# Side-chain substitutions in a minibinder for phosphopantetheine adenylyltransferase

The target was phosphopantetheine adenylyltransferase from a Clostridiaceae bacterium.

Target sequence: MDRLVYSGTFDPFTNGHLDIALRAAKLCSELIILVLNNADKKSLFSFPERLDMIREIVAEQDNIRVDSWPGLLVDYCEKNKVTAIVRGLRSESDFHYERIMAVNNQKMLPECETIFMTASPEYSYISSTMVRTVASFGGNIDHLVPARIASIVADKMKEC

Starting binder sequence: SKVKFISTPEFEKLIATRDKKKIGRVLLRKAQDASPEELEVIYEVFMMVMDGKFDEALDYFYRQAQ

Predicted structure:
């Protein structure tokens, strides 16, 4: 059984993230979408909120599970017998960071590979930061995030 | 600063353990939030540590801290 993990902060989950998740799920028996925390950054959505939204988005996918983890990704991978980590790439600057992290992770857990998937061209400009920025100005985000969460994201920005 | 990710006393204490796994785990955690220039330092230190080159890692860190 091959188990892949697709990790990120997902604050919020975007159409770019969904594209990668669905493509990765086709390559494995089970995909875990893993929500990681950033120690010092204030998140827009709490862990429970992010988990609930992603679960809603992927509810119809029988082989996708959603989880969260406050610690090191390699520890999660070891505990859950993950065979590979999936990371999305949108730019060359993404690759520099991701290559370093992949090498470091492999040194710590040699049996777990890192797989890179390039963003589909139509989604390569989408990031959670872009979504938050557009929503903060009252802009239309319907094409940036899955439909099921668009109003949730827009309403959250009104509270800010 | 290229070494804001960890204080010098904390780094000295960490390297003194000479425990590859412990040191690697701390460095990996710091890398997650590192700036690009910090990430380069973390990467070089990490690789030296995994090769057992603890004294070299400490010397390299000091040079980057100046």
């Amino acid at each position: 059984m091959d188990r892949l993990v697709y990790s990120g902060t997902f604050d919020p989950f975007t159409n770019g993230h969904l594209d990668i998740a669905l493509r990765a799920a086709k390559l494995c028996s089970e995909l875990i979408i893993l929500v990681l925390n950033n120690a010092d950054k204030k998140s827009l959505f709490s862990f429970p909120e992010r988990l609930d939204m992603i679960r809603e988005i992927v509810a119809e996918q029988d082989n996708i599970r959603v989880d969260s983890w406050p610690g090191l990704l390699v520890d999660y991978c070891e505990k859950n017998k993950v065979t590979a980590i999936v990371r999305g790439l949108r730019s060359e600057s993404d690759f520099h960071y991701e290559r370093i992290m992949a090498v470091n992770n492999q040194k710590m857990l040699p049996e777990c590979e890192t797989i890179f998937m390039t963003a589909s061209p139509e989604y390569s400009y989408i990031s959670s930061t872009m979504v938050r920025t557009v929503a903060s100005f009252g802009g239309n985000i319907d094409h940036l995030v899955p439909a099921r969460i668009a109003s949730i994201v827009a309403d959250k920005m009104k509270e800010c | 600063s290229k070494v804001k990710f960890i204080s010098t006393p904390e780094f000295e204490k960490l390297i003194a353990t000479r425990d590859k796994k412990k040191i690697g785990r701390v460095l990996l955690r710091k890398a997650q939030d590192a700036s690009p220039e910090e990430l380069e330092v973390i990467y070089e230190v990490f690789m030296m540590v995994m090769d057992g080159k603890f004294d070299e890692a400490l010397d390299y860190f000091y040079r980057q801290a100046q």

All structures and binding effects described here were predicted by computation, not measured in a laboratory.

## 1. Arg25 to Gln and Arg29 to Glu

In the binder's second helix, Arg25 lay against target Leu72 and Met108 and formed a salt bridge with target Asp75, while Arg29 only grazed Leu72. Compared with the reference (the best design so far, here the starting one), the doubly substituted binder showed a large loss of predicted affinity. It could not be placed reliably on the target. Losing the salt bridge and adding negative charge nearby may both have contributed.

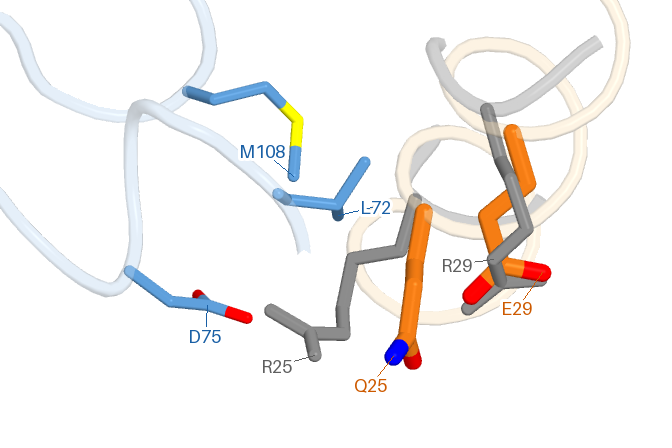
Arg25 to Gln and Arg29 to Glu overlaid on the reference pose, with old side chains gray, new ones orange, and target Leu72, Asp75 and Met108 blue. The close-ups each come from a single predicted structure, whose polar contacts are dashed; only those that persist from model to model count as bonds in the text.

## 2. Arg25 to Lys and Leu39 to Lys

The replacement of binder Arg25, the partner of target Asp75, was paired with that of Leu39, a third-helix residue resting on target Tyr97 and Ile100. The binder ended up binding about as well as before in the prediction. Lys25 kept the salt bridge and the packing, whereas Lys39 found no stable partner. Binder Glu40 lost its hydrogen bond to target His96, but other contacts appeared, including binder Met50 against target Lys107 and Met108, and may have compensated. Neither substitution was kept.

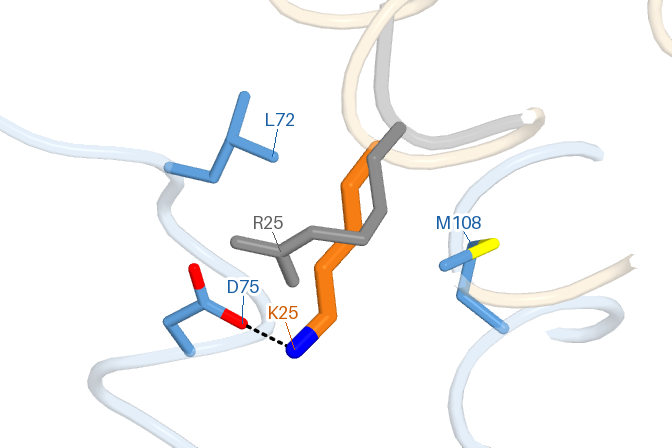
Arg25 to Lys beside target Leu72, Asp75 and Met108.

## 3. Arg25 to Glu and Arg29 to Gly

Both binder arginines near target Leu72 were replaced, including the one paired with target Asp75. The substitutions sharply reduced predicted affinity, and no dependable binding geometry emerged. Glu25 would probably repel Asp75, and glycine tends to destabilize helices, so either could have been responsible.

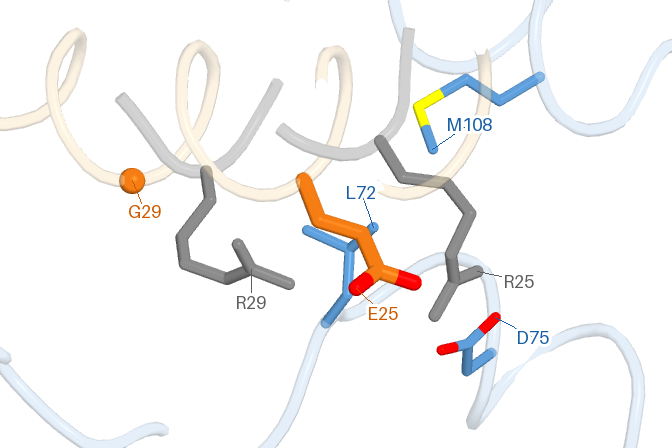
Arg25 to Glu and Arg29 to Gly near target Leu72, Asp75 and Met108.

## 4. Tyr43 to Phe and Phe46 to Gln

On the binder's third helix, Tyr43 covered target Ile100 and Val103, and Phe46 sat against Asn104, Lys107 and Met108 further along the same target helix. Relative to the reference, this variant showed a steep fall in computed affinity. Its position on the target was uncertain. Exchanging a buried-type aromatic ring for a polar amide seemed the likelier cause, although the simultaneous removal of the tyrosine hydroxyl left this open.

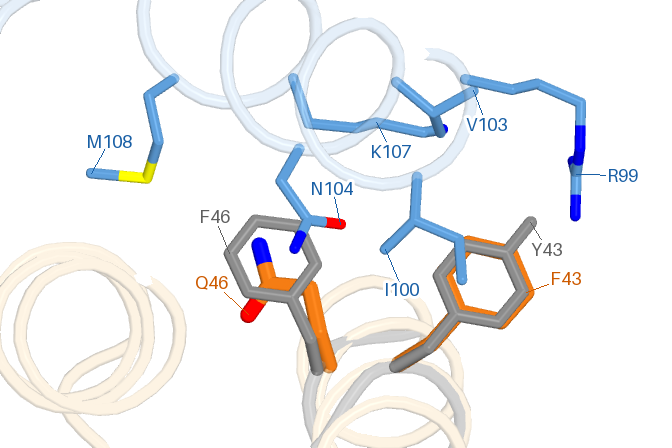
Tyr43 to Phe and Phe46 to Gln overlaid on the reference pose, with target Ile100, Val103, Asn104, Lys107 and Met108.

## 5. Arg25 to Ala and Met47 to Leu

Binder Arg25 supplied the salt bridge to target Asp75, while Met47, in the third helix, brushed target Val103 and Lys107. With both replaced, the binder was predicted to bind far worse, and it had no well-defined pose. Alanine offers neither the charge nor the reach of arginine, a plausible explanation, though Leu47 may have shared the blame.

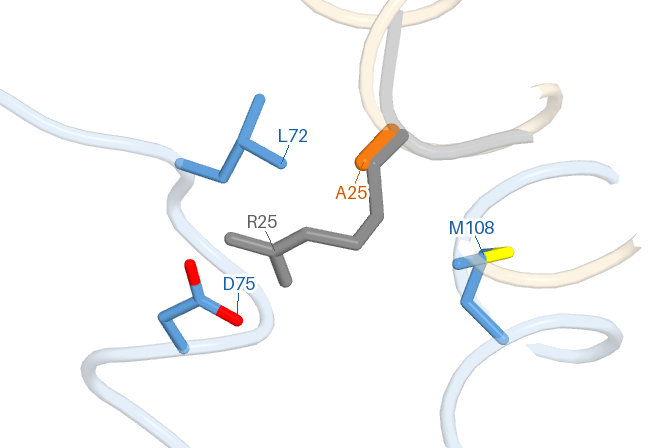
Arg25 to Ala overlaid on the reference pose, near target Leu72, Asp75 and Met108.

## 6. Asp33 to Val

Asp33, in the binder's second helix, made only glancing contact with target Asn38 and Ala39. The substitution was neutral with respect to predicted affinity and was not kept. Val33 merely skimmed target Asp40, so the position seemed too peripheral here for its chemistry to matter much.

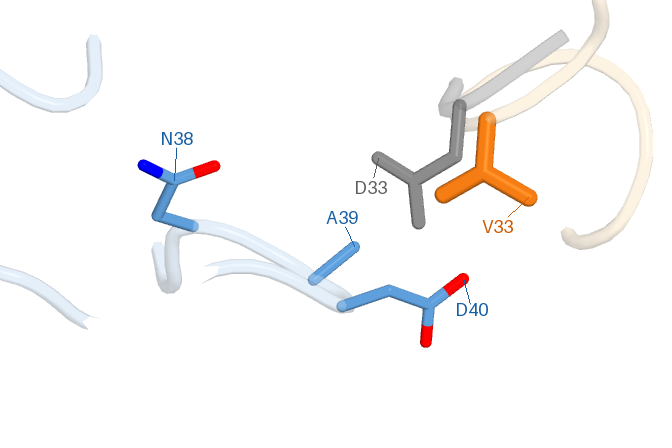
Asp33 to Val beside target Asn38, Ala39 and Asp40.

## 7. Phe46 to Met

The ring of binder Phe46 lay against target Asn104, Lys107 and Met108. In comparison to the reference, the binder carrying methionine showed a large loss of modelled affinity. No trustworthy complex was obtained. Methionine is hydrophobic but flexible and narrow, which suggested that this site needed the broad, rigid face of a ring.

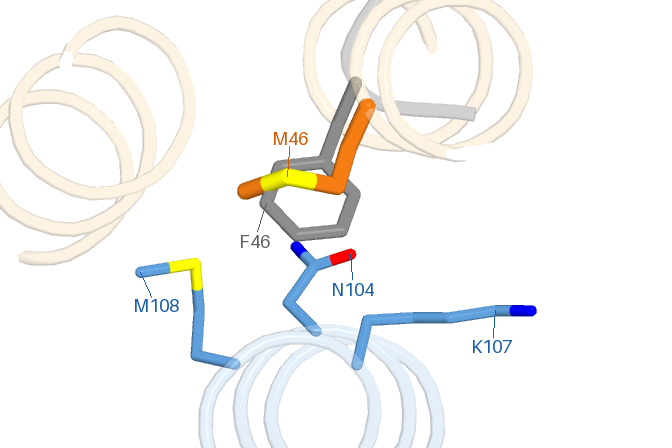
Phe46 to Met beside target Asn104, Lys107 and Met108.

## 8. Leu39 to Ile

Binder Leu39 rested on target Tyr97 and Ile100. With its isomer in place, the binder was expected to bind about as well as before. Ile39 kept both contacts, binder Arg29 settled against target Leu72, and the backbone of binder Ala31 hydrogen-bonded to Tyr97. The patch apparently accepted either branching pattern, and the added contacts brought no clear benefit. Leucine was retained.

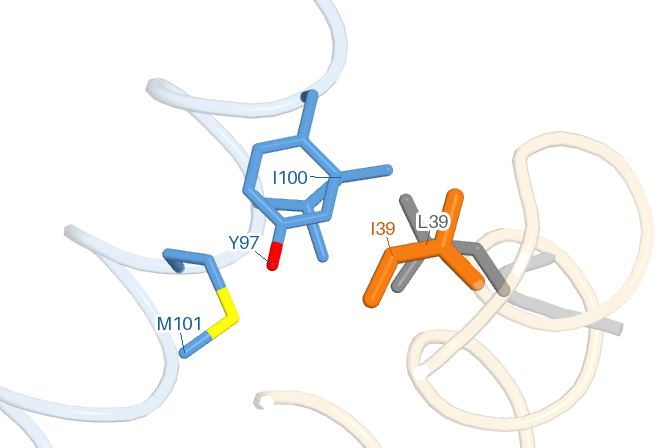
Leu39 to Ile beside target Tyr97, Ile100 and Met101.

## 9. Leu28 to Phe and Phe46 to Ser

Leu28, on the binder's second helix, touched target Leu72, Val74 and Asn104, and binder Phe46 met Asn104, Lys107 and Met108. The two substitutions greatly reduced computed affinity and left the binding mode unresolved. Serine could hardly fill the space of the ring at position 46. Phe28 might also have crowded the interface, but its effect was not isolated.

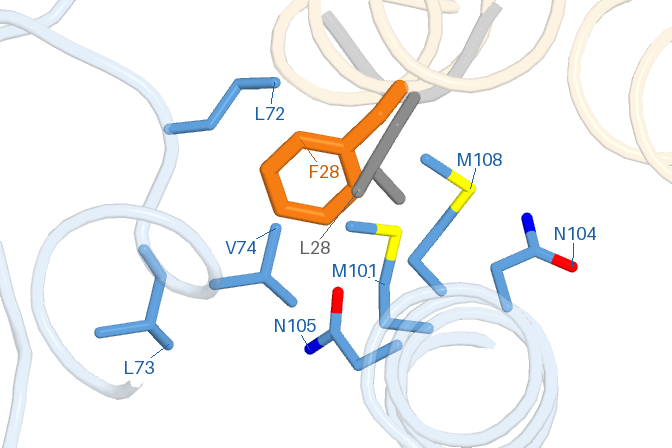
Leu28 to Phe overlaid on the reference pose, among target Leu72, Val74, Met101, Asn104 and Met108.

## 10. Phe46 to Glu

One of the neighbors of binder Phe46 was the positively charged target Lys107, alongside Asn104 and Met108. Against the reference, the binder carrying glutamate showed a clear loss of predicted affinity, though a smaller one than with methionine. Its pose was again unreliable, so no salt bridge could be established. Any attraction to Lys107 was presumably too little to replace the aromatic packing.

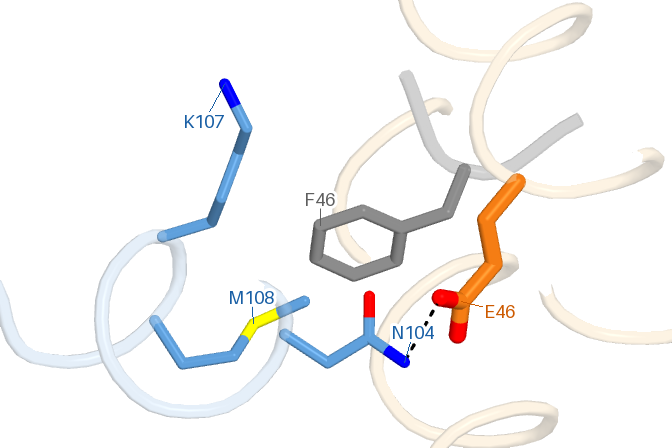
Phe46 to Glu beside target Asn104, Lys107 and Met108.

## 11. Met50 to Phe

Met50, one helical turn beyond Phe46 in the binder, only just reached target Met108. With phenylalanine there, the binder was predicted to bind far better. Phe50 packed against both Lys107 and Met108 of the target, although binder Leu28 lost contact with target Val74. The ring probably covered the methionine and the hydrocarbon stem of the lysine more fully than its predecessor had. This variant became the reference.

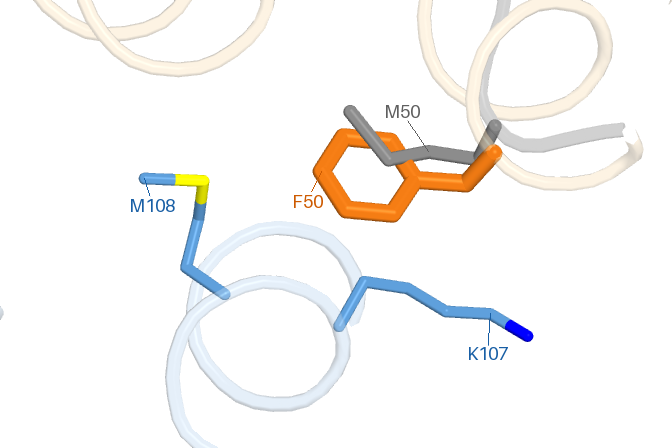
Met50 to Phe beside target Lys107 and Met108.

## 12. Gly24 to Phe and Tyr43 to Phe

Gly24, in the binder's second helix, was marginally in contact with target Met108, and binder Tyr43 lay over target Ile100 and Val103. The substitutions severely reduced predicted affinity, and the binder lacked a credible pose. A ring may not have fitted where glycine had been. However, both variants containing Phe43 had fared badly, so a role for the missing hydroxyl could not be excluded.

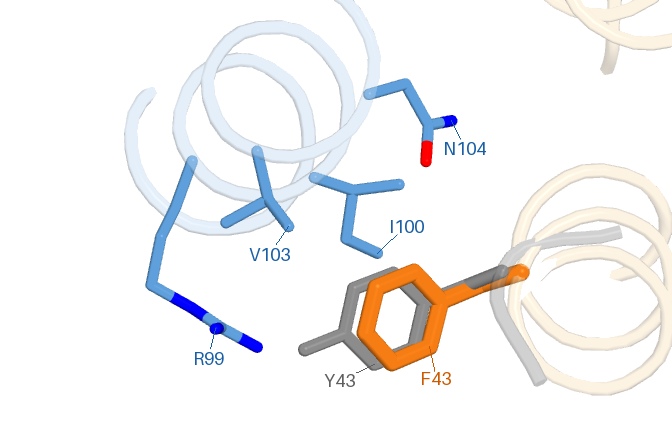
Tyr43 to Phe beside target Arg99, Ile100, Val103 and Asn104.

## 13. Phe50 to Gln

The recently introduced binder Phe50 covered target Lys107 and Met108. Compared with the reference, the binder carrying glutamine showed a large drop in computed affinity. Its placement could not be determined with confidence. A polar amide was probably a poor match for this surface, consistent with a preference for a broad nonpolar side chain.

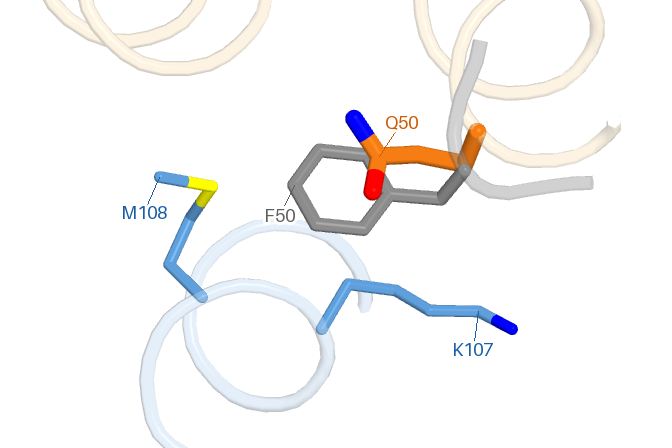
Phe50 to Gln beside target Lys107 and Met108.

## 14. Gln32 to Leu

Gln32, in the binder's second helix, lightly touched target Leu72 and Tyr97. With leucine, the binder ended up with about the same predicted affinity. Leu32 only grazed target Tyr97 and Met101, while binder Leu28 gained contact with target Met108. Added hydrophobicity seemed to achieve little without close packing, and the substitution was not carried forward.

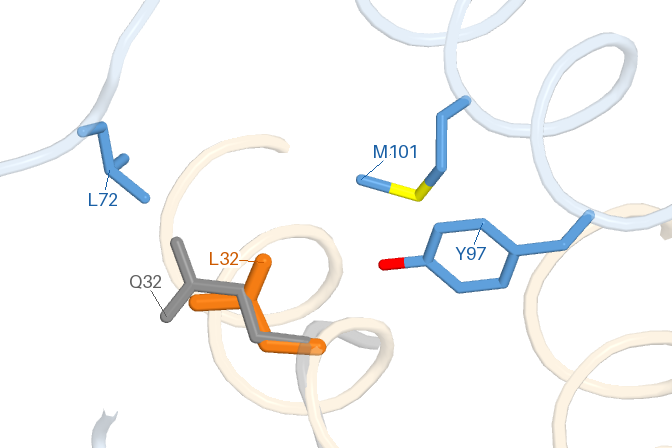
Gln32 to Leu beside target Leu72, Tyr97 and Met101.

## 15. Phe46 to Gln

Binder Phe46 still lay against target Asn104, Lys107 and Met108, now with Phe50 beside it. The substitution strongly reduced modelled affinity and gave no settled pose. Glutamine alone was thus enough to do the predicted damage, and the ring at position 50 apparently could not stand in for the one at 46.

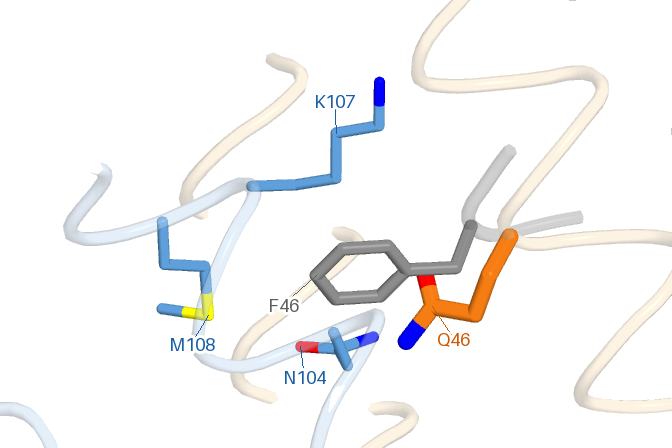
Phe46 to Gln beside target Asn104, Lys107 and Met108.

## 16. Phe46 to Leu

Here a branched aliphatic side chain replaced the binder ring facing target Asn104, Lys107 and Met108. In comparison to the reference, the binder showed a major loss of predicted affinity. The complex was poorly defined. As with methionine, hydrophobicity was insufficient, pointing to the size and flat shape of phenylalanine as the features that mattered.

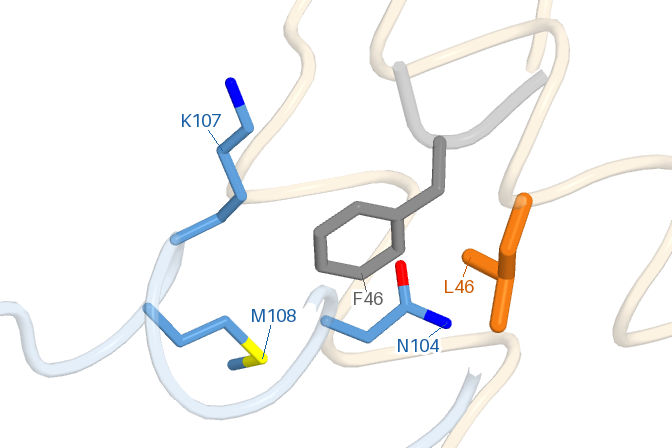
Phe46 to Leu beside target Asn104, Lys107 and Met108.

## 17. Met47 to Phe

In the reference, binder Met47 rested against target Lys107. With phenylalanine, the binder was computed to bind much worse. Yet Phe47 packed on both Val103 and Lys107 of the target, binder Leu28 met target Asn104, and binder Tyr43 hydrogen-bonded to target Arg99. These contacts did not explain the result, and methionine stayed.

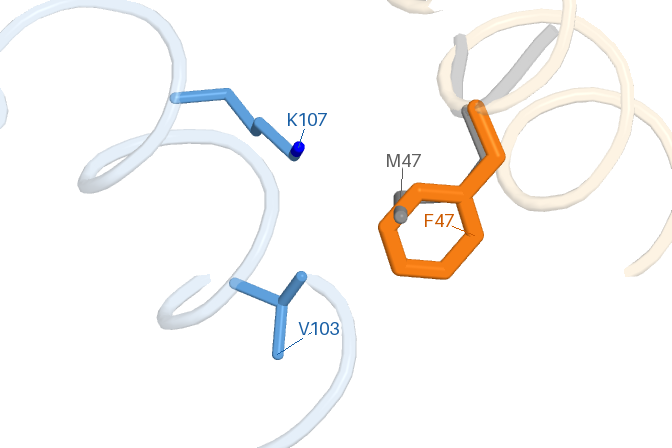
Met47 to Phe beside target Val103 and Lys107.

## 18. Asp33 to Val and Tyr43 to His

Binder Asp33 scarcely reached target Ala39, while binder Tyr43 packed against target Ile100 and Val103. Together, the substitutions enhanced predicted affinity. His43 preserved that packing and added a hydrogen bond to target Asn104, and Val33 now rested on Ala39. Binder Leu28 and Met47 also gained contacts with target Met108 and Val103, respectively. Valine alone had been neutral in step 6, which hinted that histidine mattered more, but that test used a different reference and His43 was never tried alone. Both substitutions were kept.

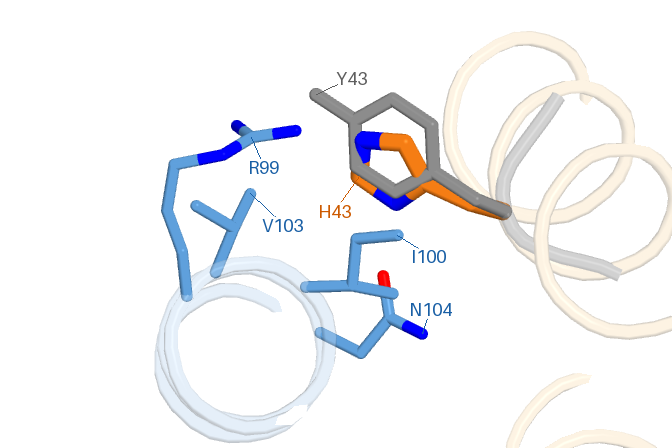
Tyr43 to His beside target Arg99, Ile100, Val103 and Asn104.

## The resulting design and the target's preferences

The best design overall came from step 18 and carried Asp33 to Val, Tyr43 to His and Met50 to Phe. It was predicted to bind far better than the starting binder, with a confidently modelled interface.

Final binder sequence: SKVKFISTPEFEKLIATRDKKKIGRVLLRKAQVASPEELEVIHEVFMMVFDGKFDEALDYFYRQAQ

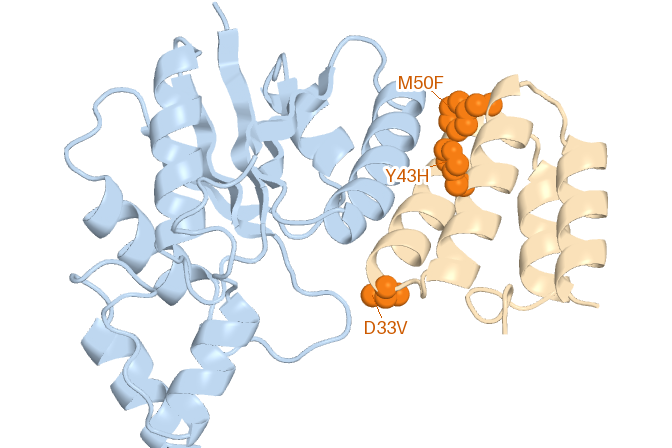
The whole final complex, with the target pale blue, the binder pale orange and the side chains that differ from the start as orange spheres.

Above all, the predictions favored phenylalanine at binder positions 46 and 50, covering target Lys107 and Met108. At position 43 they favored histidine, a ring that packed on target Ile100 and Val103 while hydrogen-bonding to Asn104, although its benefit was seen only together with Val33. At position 25 they favored a long, positive side chain, arginine or lysine, reaching target Asp75; every variant lacking one fared badly, though each also carried a second substitution.

Around this core, binder Leu28 packed on target Leu72 and Met108, and Ala31 on Met101, while binder Lys21 and Glu40 hydrogen-bonded to the Met108 backbone and to His96, respectively. Binder positions 32 and 39 appeared tolerant, with leucine and isoleucine equally suited to target Tyr97 and Ile100 at the latter.

The predictions disfavored every replacement tried for binder Phe46, whether aliphatic, polar or acidic, as well as glutamine at 50 and phenylalanine at 47. Phenylalanine at 24, 28 or 43 appeared only in poorly performing pairs and remained suspect. Overall, they favored aromatic bulk at specific positions on the binder's third helix, supported by a salt bridge from the second, over a general increase in hydrophobicity.